Substitutions in a minibinder against a Hymenobacter Rieske domain-containing protein

Our target is a Rieske domain-containing protein from Hymenobacter, possibly a single domain of it: MPRWRALAGLLAFAGTLGLASCDSGSNAVEPQIPLVAFNTPINLTNQEYVALRADNGAAYVTGGVRGLIVVRQNASTYVAFERNCPYRANDTCARVRIDASRLFLRDACCASQFDLLGRPQAGPATRPLRQYTTSLSGSILTITN

We start from this minibinder: KIKEIIKILKKFKEFMEELIELIIEIAKRNPDPKNIRRAIRFAKRLYRLYLRESIRKIRKLLQ

Modelled complex:
């Protein structure tokens, strides 16, 4: 009977050593996209946003960390993506572009490819593009974080 | 009419060339076989979308 109690005590000591080792220097994570607050209204009637007149149309918008890409899903629904690629986000070249085909989004820096919903399709990026809040009132689309 | 169909076919050929170069770029920069398979699968999806639109345009011209 007493020998089991002594062994249980030694196991509890070993458990506490495990807690001391969770300082996790070996658990470094990838750089993260900075969090920034912004409020960017755009007028959808502006000629520079003509691509947003068609479903799956995409346009560049100033805002966020490294710019925005806005995609129209339908007449009442627009999504806004951060152009700072989630893969190696502090690399100066980590900036997503609208492909010339207009069918997908890509980061030429790391060769990551994303669909128009911001989902990773190919390349090293495994997380979706950061998405910001949108609000539509008349012809004014407001993008906020 | 024929001139417009040839233009559509030339644009389709250029898109196919871009898809192939995209796969090659991915294979050179991220040579993981799993990632290359993902890139080919994505390119096939893009090909089908572009082809469907090209066929629709040609059918309109032939009406």
């Amino acid at each position: 009977m007493p020998r089991w109690r002594a062994l249980a005590g030694l196991l509890a000591f070993a458990g506490t050593l495990g807690l001391a080792s969770c300082d996790s220097g070996s658990n470094a994570v990838e750089p993260q996209i900075p969090l920034v607050a912004f409020n960017t209204p755009i007028n959808l009637t502006n000629q520079e946003y003509v691509a947003l007149r068609a479903d799956n149309g995409a346009a560049y918008v100033t805002g966020g960390v490294r710019g925005l890409i806005v995609v129209r899903q339908n007449a009442s629904t627009y999504v806004a993506f951060e152009r700072n690629c989630p893969y190696r986000a502090n690399d100066t070249c980590a900036r997503v572009r609208i492909d010339a085909s207009r069918l997908f989004l890509r980061d030429a820096c790391c060769a990551s490819q994303f669909d128009l919903l911001g989902r990773p399709q190919a390349g090293p990026a495994t997380r979706p593009l950061r998405q910001y809040t949108t609000s539509l009132s008349g012809s004014i689309l407001t993008i906020t974080n | 009419k024929i001139k417009e169909i040839i233009k559509i076919l030339k644009k389709f050929k250029e898109f196919m060339e871009e898809l192939i170069e995209l796969i090659i770029e991915i294979a050179k920069r991220n040579p993981d076989p799993k990632n290359i398979r993902r890139a080919i699968r994505f390119a096939k999806r893009l090909y089908r979308l572009y082809l469907r639109e090209s066929i629709r345009k040609i059918r309109k011209l032939l009406q």

The structures and effects we discuss are all computed predictions, and none has been checked by experiment.

Introducing F42I into the binder's second helix greatly lowers its predicted affinity for the target. In the starting design, F42 rests against the target's F104, Q113 and Q121. With isoleucine there, the binder can no longer be placed reliably on the target. Perhaps a side chain that branches so near the backbone fits poorly where the flat ring lies. The starting design remains the current lead.

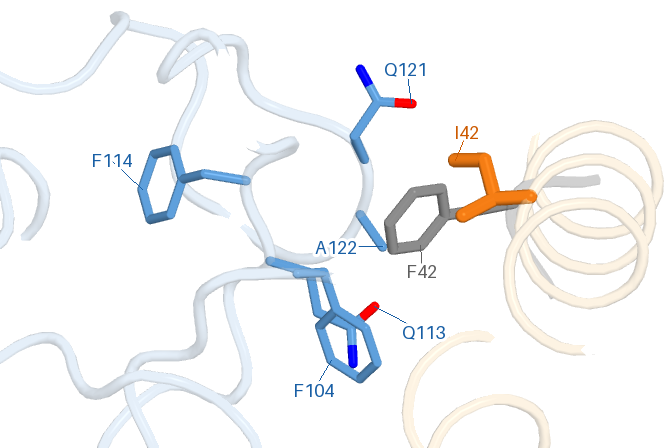
F42I is shown near target residues F104, Q113 and Q121, with the old side chain gray, the new one orange and the target's residues blue. Throughout, dashed lines are the polar contacts of just the one model drawn; only those that persist from model to model count as bonds in the text.

For F12L, in the first helix, the predicted binding outcome is a gain over the current lead. Neither phenylalanine nor leucine makes lasting contact with the target here, so the contacts do not explain it. Leucine favors helices and may help the binder hold its shape, though that is only an inference. We carry F12L forward.

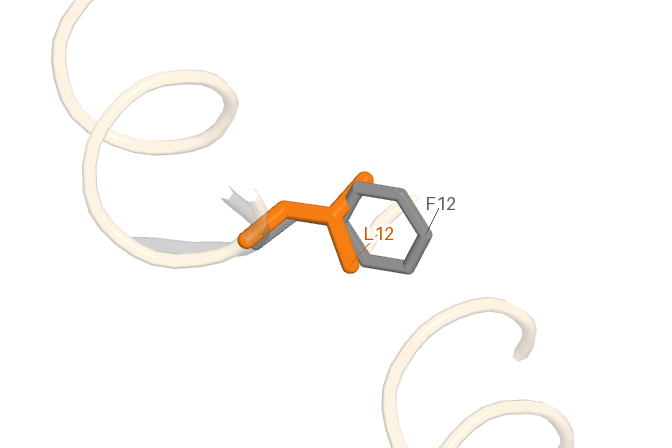
F12L is shown on the binder, with no target residue near enough to draw.

Next we compare R38W, in the second helix, with the current lead, and its predicted binding is judged far worse. The arginine donates a hydrogen bond to the backbone of the target's Q121. With tryptophan, no dependable bound arrangement emerges. A bulky, rigid ring may be unable to follow the flexible arginine to that backbone, and we keep R38.

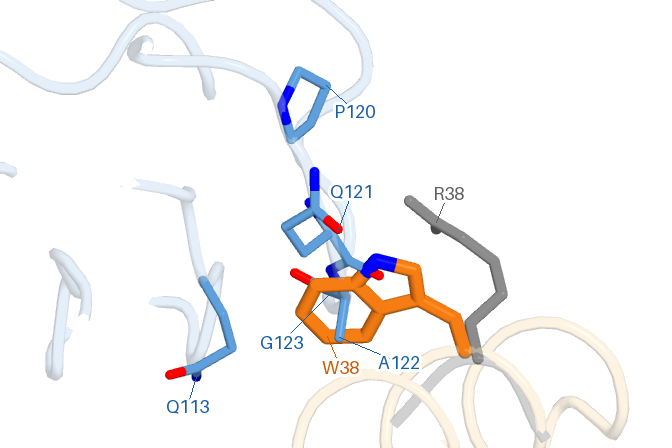
The R38W variant is laid onto the earlier design's pose, beside target residues Q121, A122 and G123.

The L22N variant, set against the current lead, is predicted to be a stronger binder. Leucine in this first-helix position lies against the target's F104 and Q113, whereas asparagine hydrogen-bonds to the target's R106. Elsewhere, binder R29 gains contact with target C110, while binder I26 leaves target Q113 and binder N35 loses its bond to the backbone of target G123. A polar partner for R106 seems worth that trade, and L22N joins the current lead.

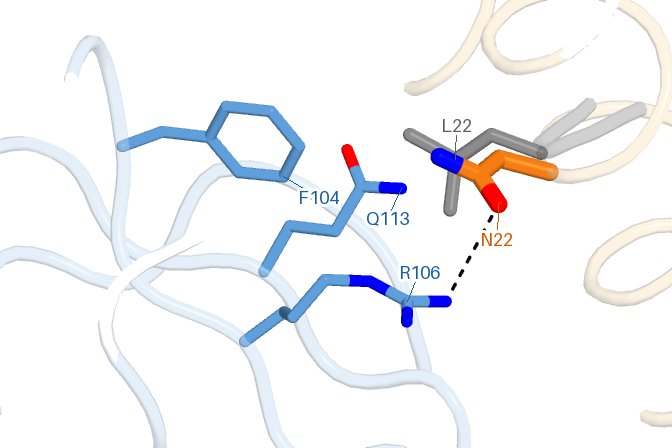
L22N is shown with target residues F104, R106 and Q113.

If the binder takes on R29Y, its engagement with the target is expected to be impaired. R29, at the end of the first helix, hydrogen-bonds to the backbone of target C109 and touches target C110 and A111. Tyrosine settles against the target's Y87, C110 and P124 but makes no such bond. The new packing apparently cannot replace the polar hold on this loop, so arginine stays.

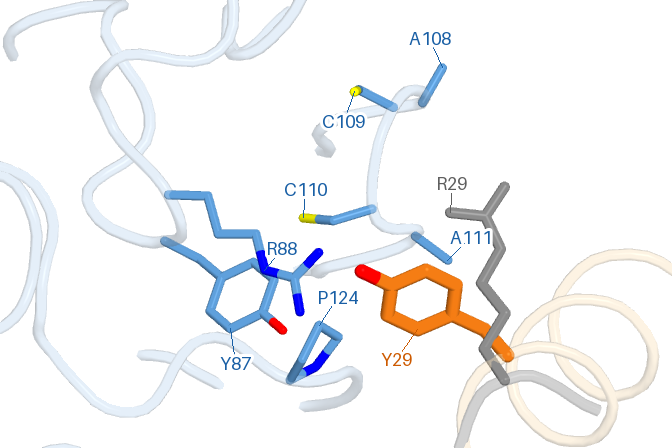
R29Y is shown among target residues including Y87, C109, C110 and P124.

We can label R45Y, in the second helix, as affinity-neutral in the prediction. Arginine forms a hydrogen bond with the target's Q121, while tyrosine finds no consistent partner. This suggests that the bond contributes little, as often happens when water can serve the same groups. The current lead is unchanged.

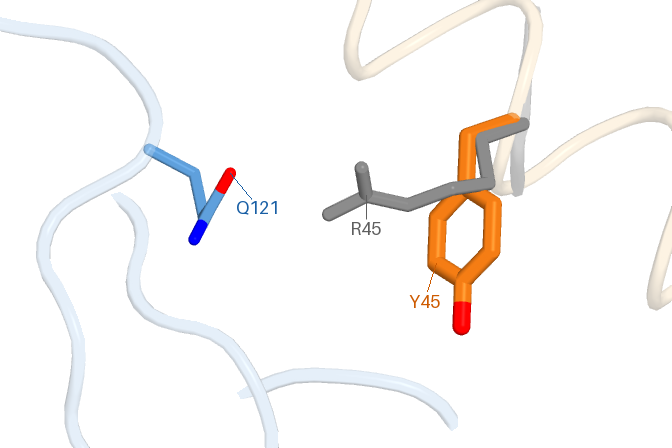
R45Y is shown beside the target's Q121.

Introducing F42L into the current lead lowers its computed affinity. The ring's contacts with the target's F104, Q113 and Q121 disappear, and the binder adopts a different pose in which leucine meets the target's R102. Being hydrophobic is evidently not enough to hold this part of the second helix in place. We set the substitution aside.

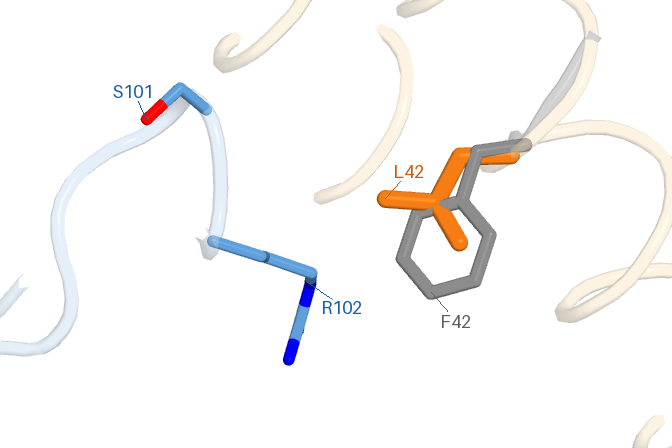
F42L is shown near target residues S101 and R102, with the old binder laid onto the new pose.

The modelled binding outcome for N30H, relative to the current lead, is a gain. In that design, N30 sits in the loop between the helices without a stable target contact. Histidine hydrogen-bonds to the backbone of target C110 and leans on target P124, so its polar ring plausibly does both jobs at once. Meanwhile, contact with target A111 passes from binder R29 to binder E25. We carry N30H forward.

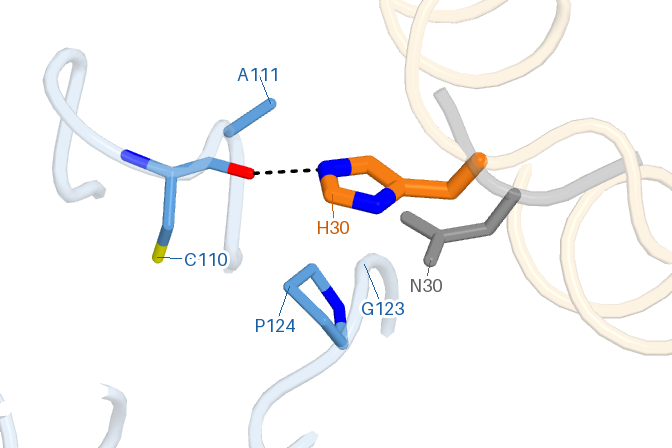
N30H is shown with target residues C110, A111, G123 and P124.

When E25D is weighed against the current lead, its predicted binding is judged better. Both acids form a salt bridge from the first helix to the target's R106, but the shorter aspartate gives up contact with target A111. Binder N22 now also packs against R106, and binder R29 comes close to that same positive charge. A snugger fit around R106 may outweigh the repulsion. E25D becomes part of the current lead.

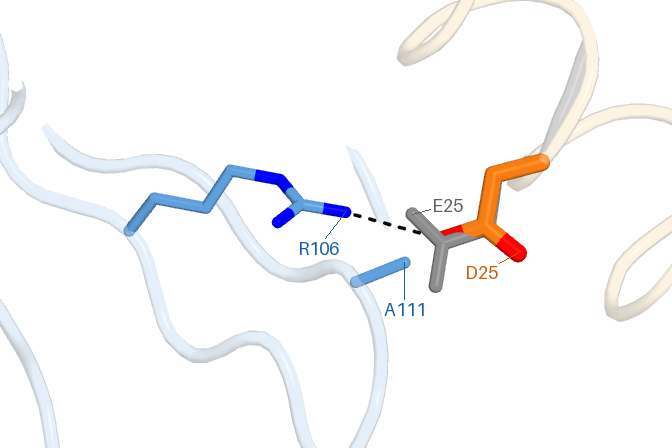
E25D is shown near target residues R106 and A111, with the old binder laid onto the new pose.

The F42Q variant, set against the current lead, is predicted to be a much weaker binder. Glutamine hydrogen-bonds to the target's Q113 and touches its Q121 and A122, but lacks the ring's contact with target F104. Over on the first helix, N22 stops packing against target R106 and D25 loses its salt bridge. That wider disturbance may account for the size of the loss, and we retain phenylalanine.

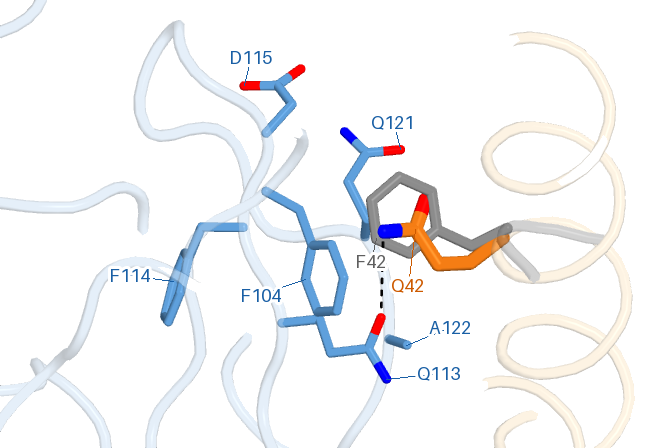
F42Q is shown with target residues including F104, Q113, Q121 and A122.

If the binder takes on K28T, its engagement is expected to be preserved. Position 28 lies late in the first helix, and neither lysine nor threonine holds on to the target from there. With nothing gained, we keep lysine.

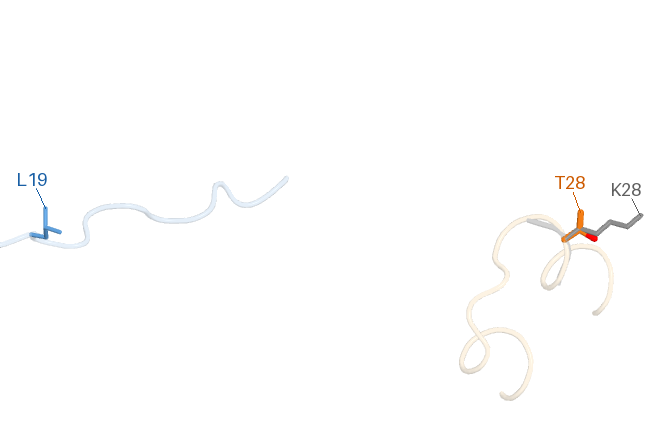
K28T is shown with the target's L19.

Our label for R29I is strongly affinity-reducing, as modelled. In the current lead, arginine hydrogen-bonds to the backbone of target A108 and C109 and rests on target C110. Isoleucine only grazes that loop, and the binder also loses the N22 packing and D25 salt bridge at target R106. Removing a positive charge near R106 might sound helpful, but arginine's reach and hydrogen bonds appear to matter more. R29 stays.

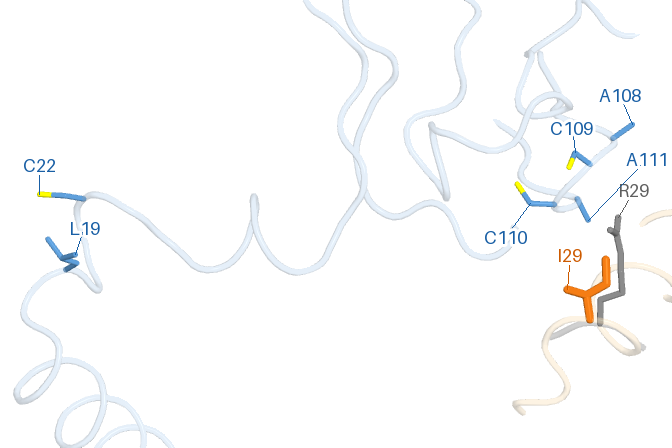
R29I is shown near target residues A108, C109, C110 and A111.

Introducing A39L into the second helix sharply lowers the predicted affinity. Alanine just brushes the target's A122, while leucine packs against it. Binder I26 and N35 regain their contacts with target Q113 and G123, but binder F15 leaves target L103 and F104, and binder N22 stops packing against target R106. The extra bulk may tilt the binder away from more valuable contacts, so we keep alanine.

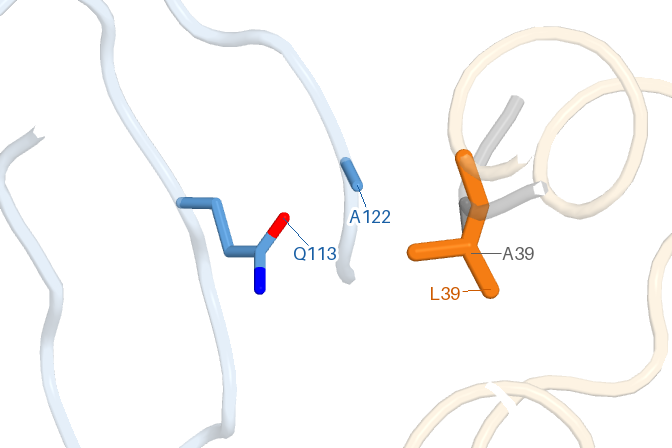
A39L is shown beside target residues Q113 and A122.

For F42S, the computed binding outcome against the current lead is a wash. Serine replaces the ring's packing against target F104, Q113 and Q121 with a hydrogen bond to Q113. The binder's N22 and R45 lose their hydrogen bonds to target R106 and Q121, respectively. These contacts do not readily explain the tolerance. Possibly a small residue avoids the awkward fit of isoleucine, leucine or glutamine. The current lead keeps F42.

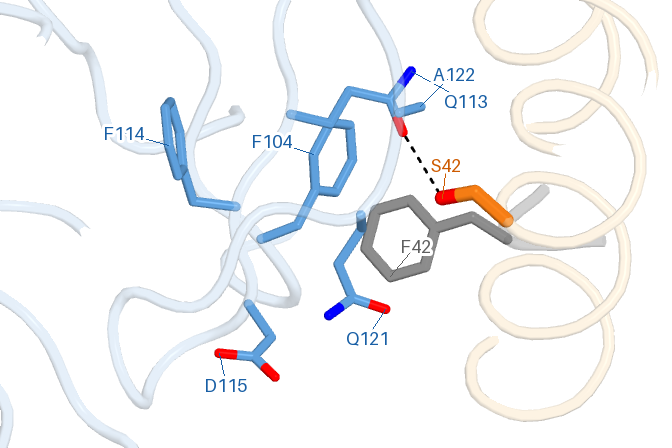
F42S is shown with target residues including F104, Q113 and Q121.

We compare K28M with the current lead, and its predicted binding is judged equivalent. Methionine removes the charge while keeping a long side chain, and like lysine it has no lasting target contact. The charge at this first-helix site seems unimportant, and we do not adopt the substitution.

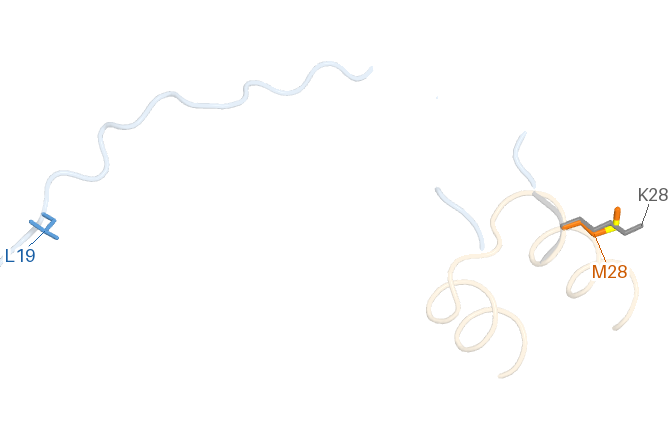
K28M is shown alongside target residue L19.

The K28R variant, set against the current lead, is modelled as an equivalent binder. Arginine keeps the positive charge and offers more hydrogen-bond donors, yet it too finds no regular partner on the target. Lysine remains in place.

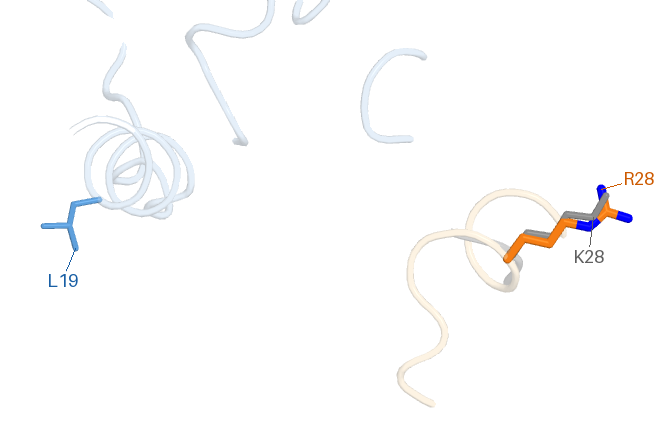
K28R is shown together with the target's L19.

The best design overall is therefore F12L+L22N+E25D+N30H, with a confidently modelled interface and far better predicted binding than the start. Here is its sequence: KIKEIIKILKKLKEFMEELIENIIDIAKRHPDPKNIRRAIRFAKRLYRLYLRESIRKIRKLLQ

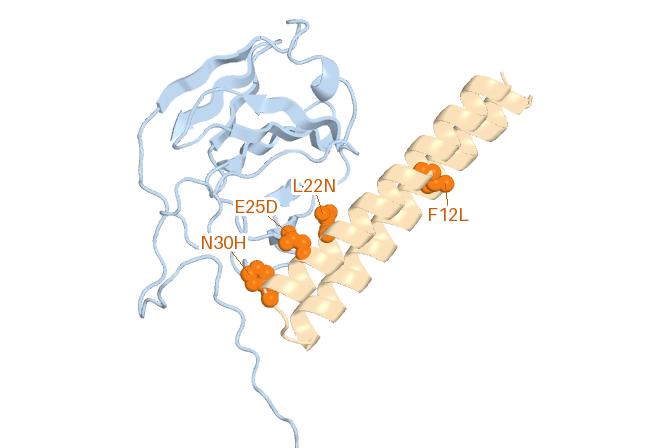
The whole final complex is shown with the target pale blue, the binder pale orange and the side chains of F12L+L22N+E25D+N30H as orange spheres.

So what does this target want from a binder? The predictions favor short polar partners for the target's R106, with asparagine at binder position 22 and aspartate at 25. Along the target loop from A108 to C110, they favor side chains that can hydrogen-bond to backbone: arginine at binder position 29 and histidine at 30, whose ring also meets target P124. The binder's F15, F42, L46 and Y50 cover the hydrophobic patch around target L103 and F104, although of these only position 42 is varied here. It accepts phenylalanine or serine, so an aromatic ring is not essential.

Away from the interface, the predictions prefer leucine to phenylalanine at binder position 12, and they are indifferent to the substitutions tried at 28, as they are to tyrosine at interface position 45. They argue against isoleucine, leucine or glutamine at 42, tyrosine or isoleucine at 29, tryptophan at 38 and leucine at 39. Above all, they favor keeping the fit around target R106 and the neighboring loop, since a new local contact can cost more elsewhere than it gains.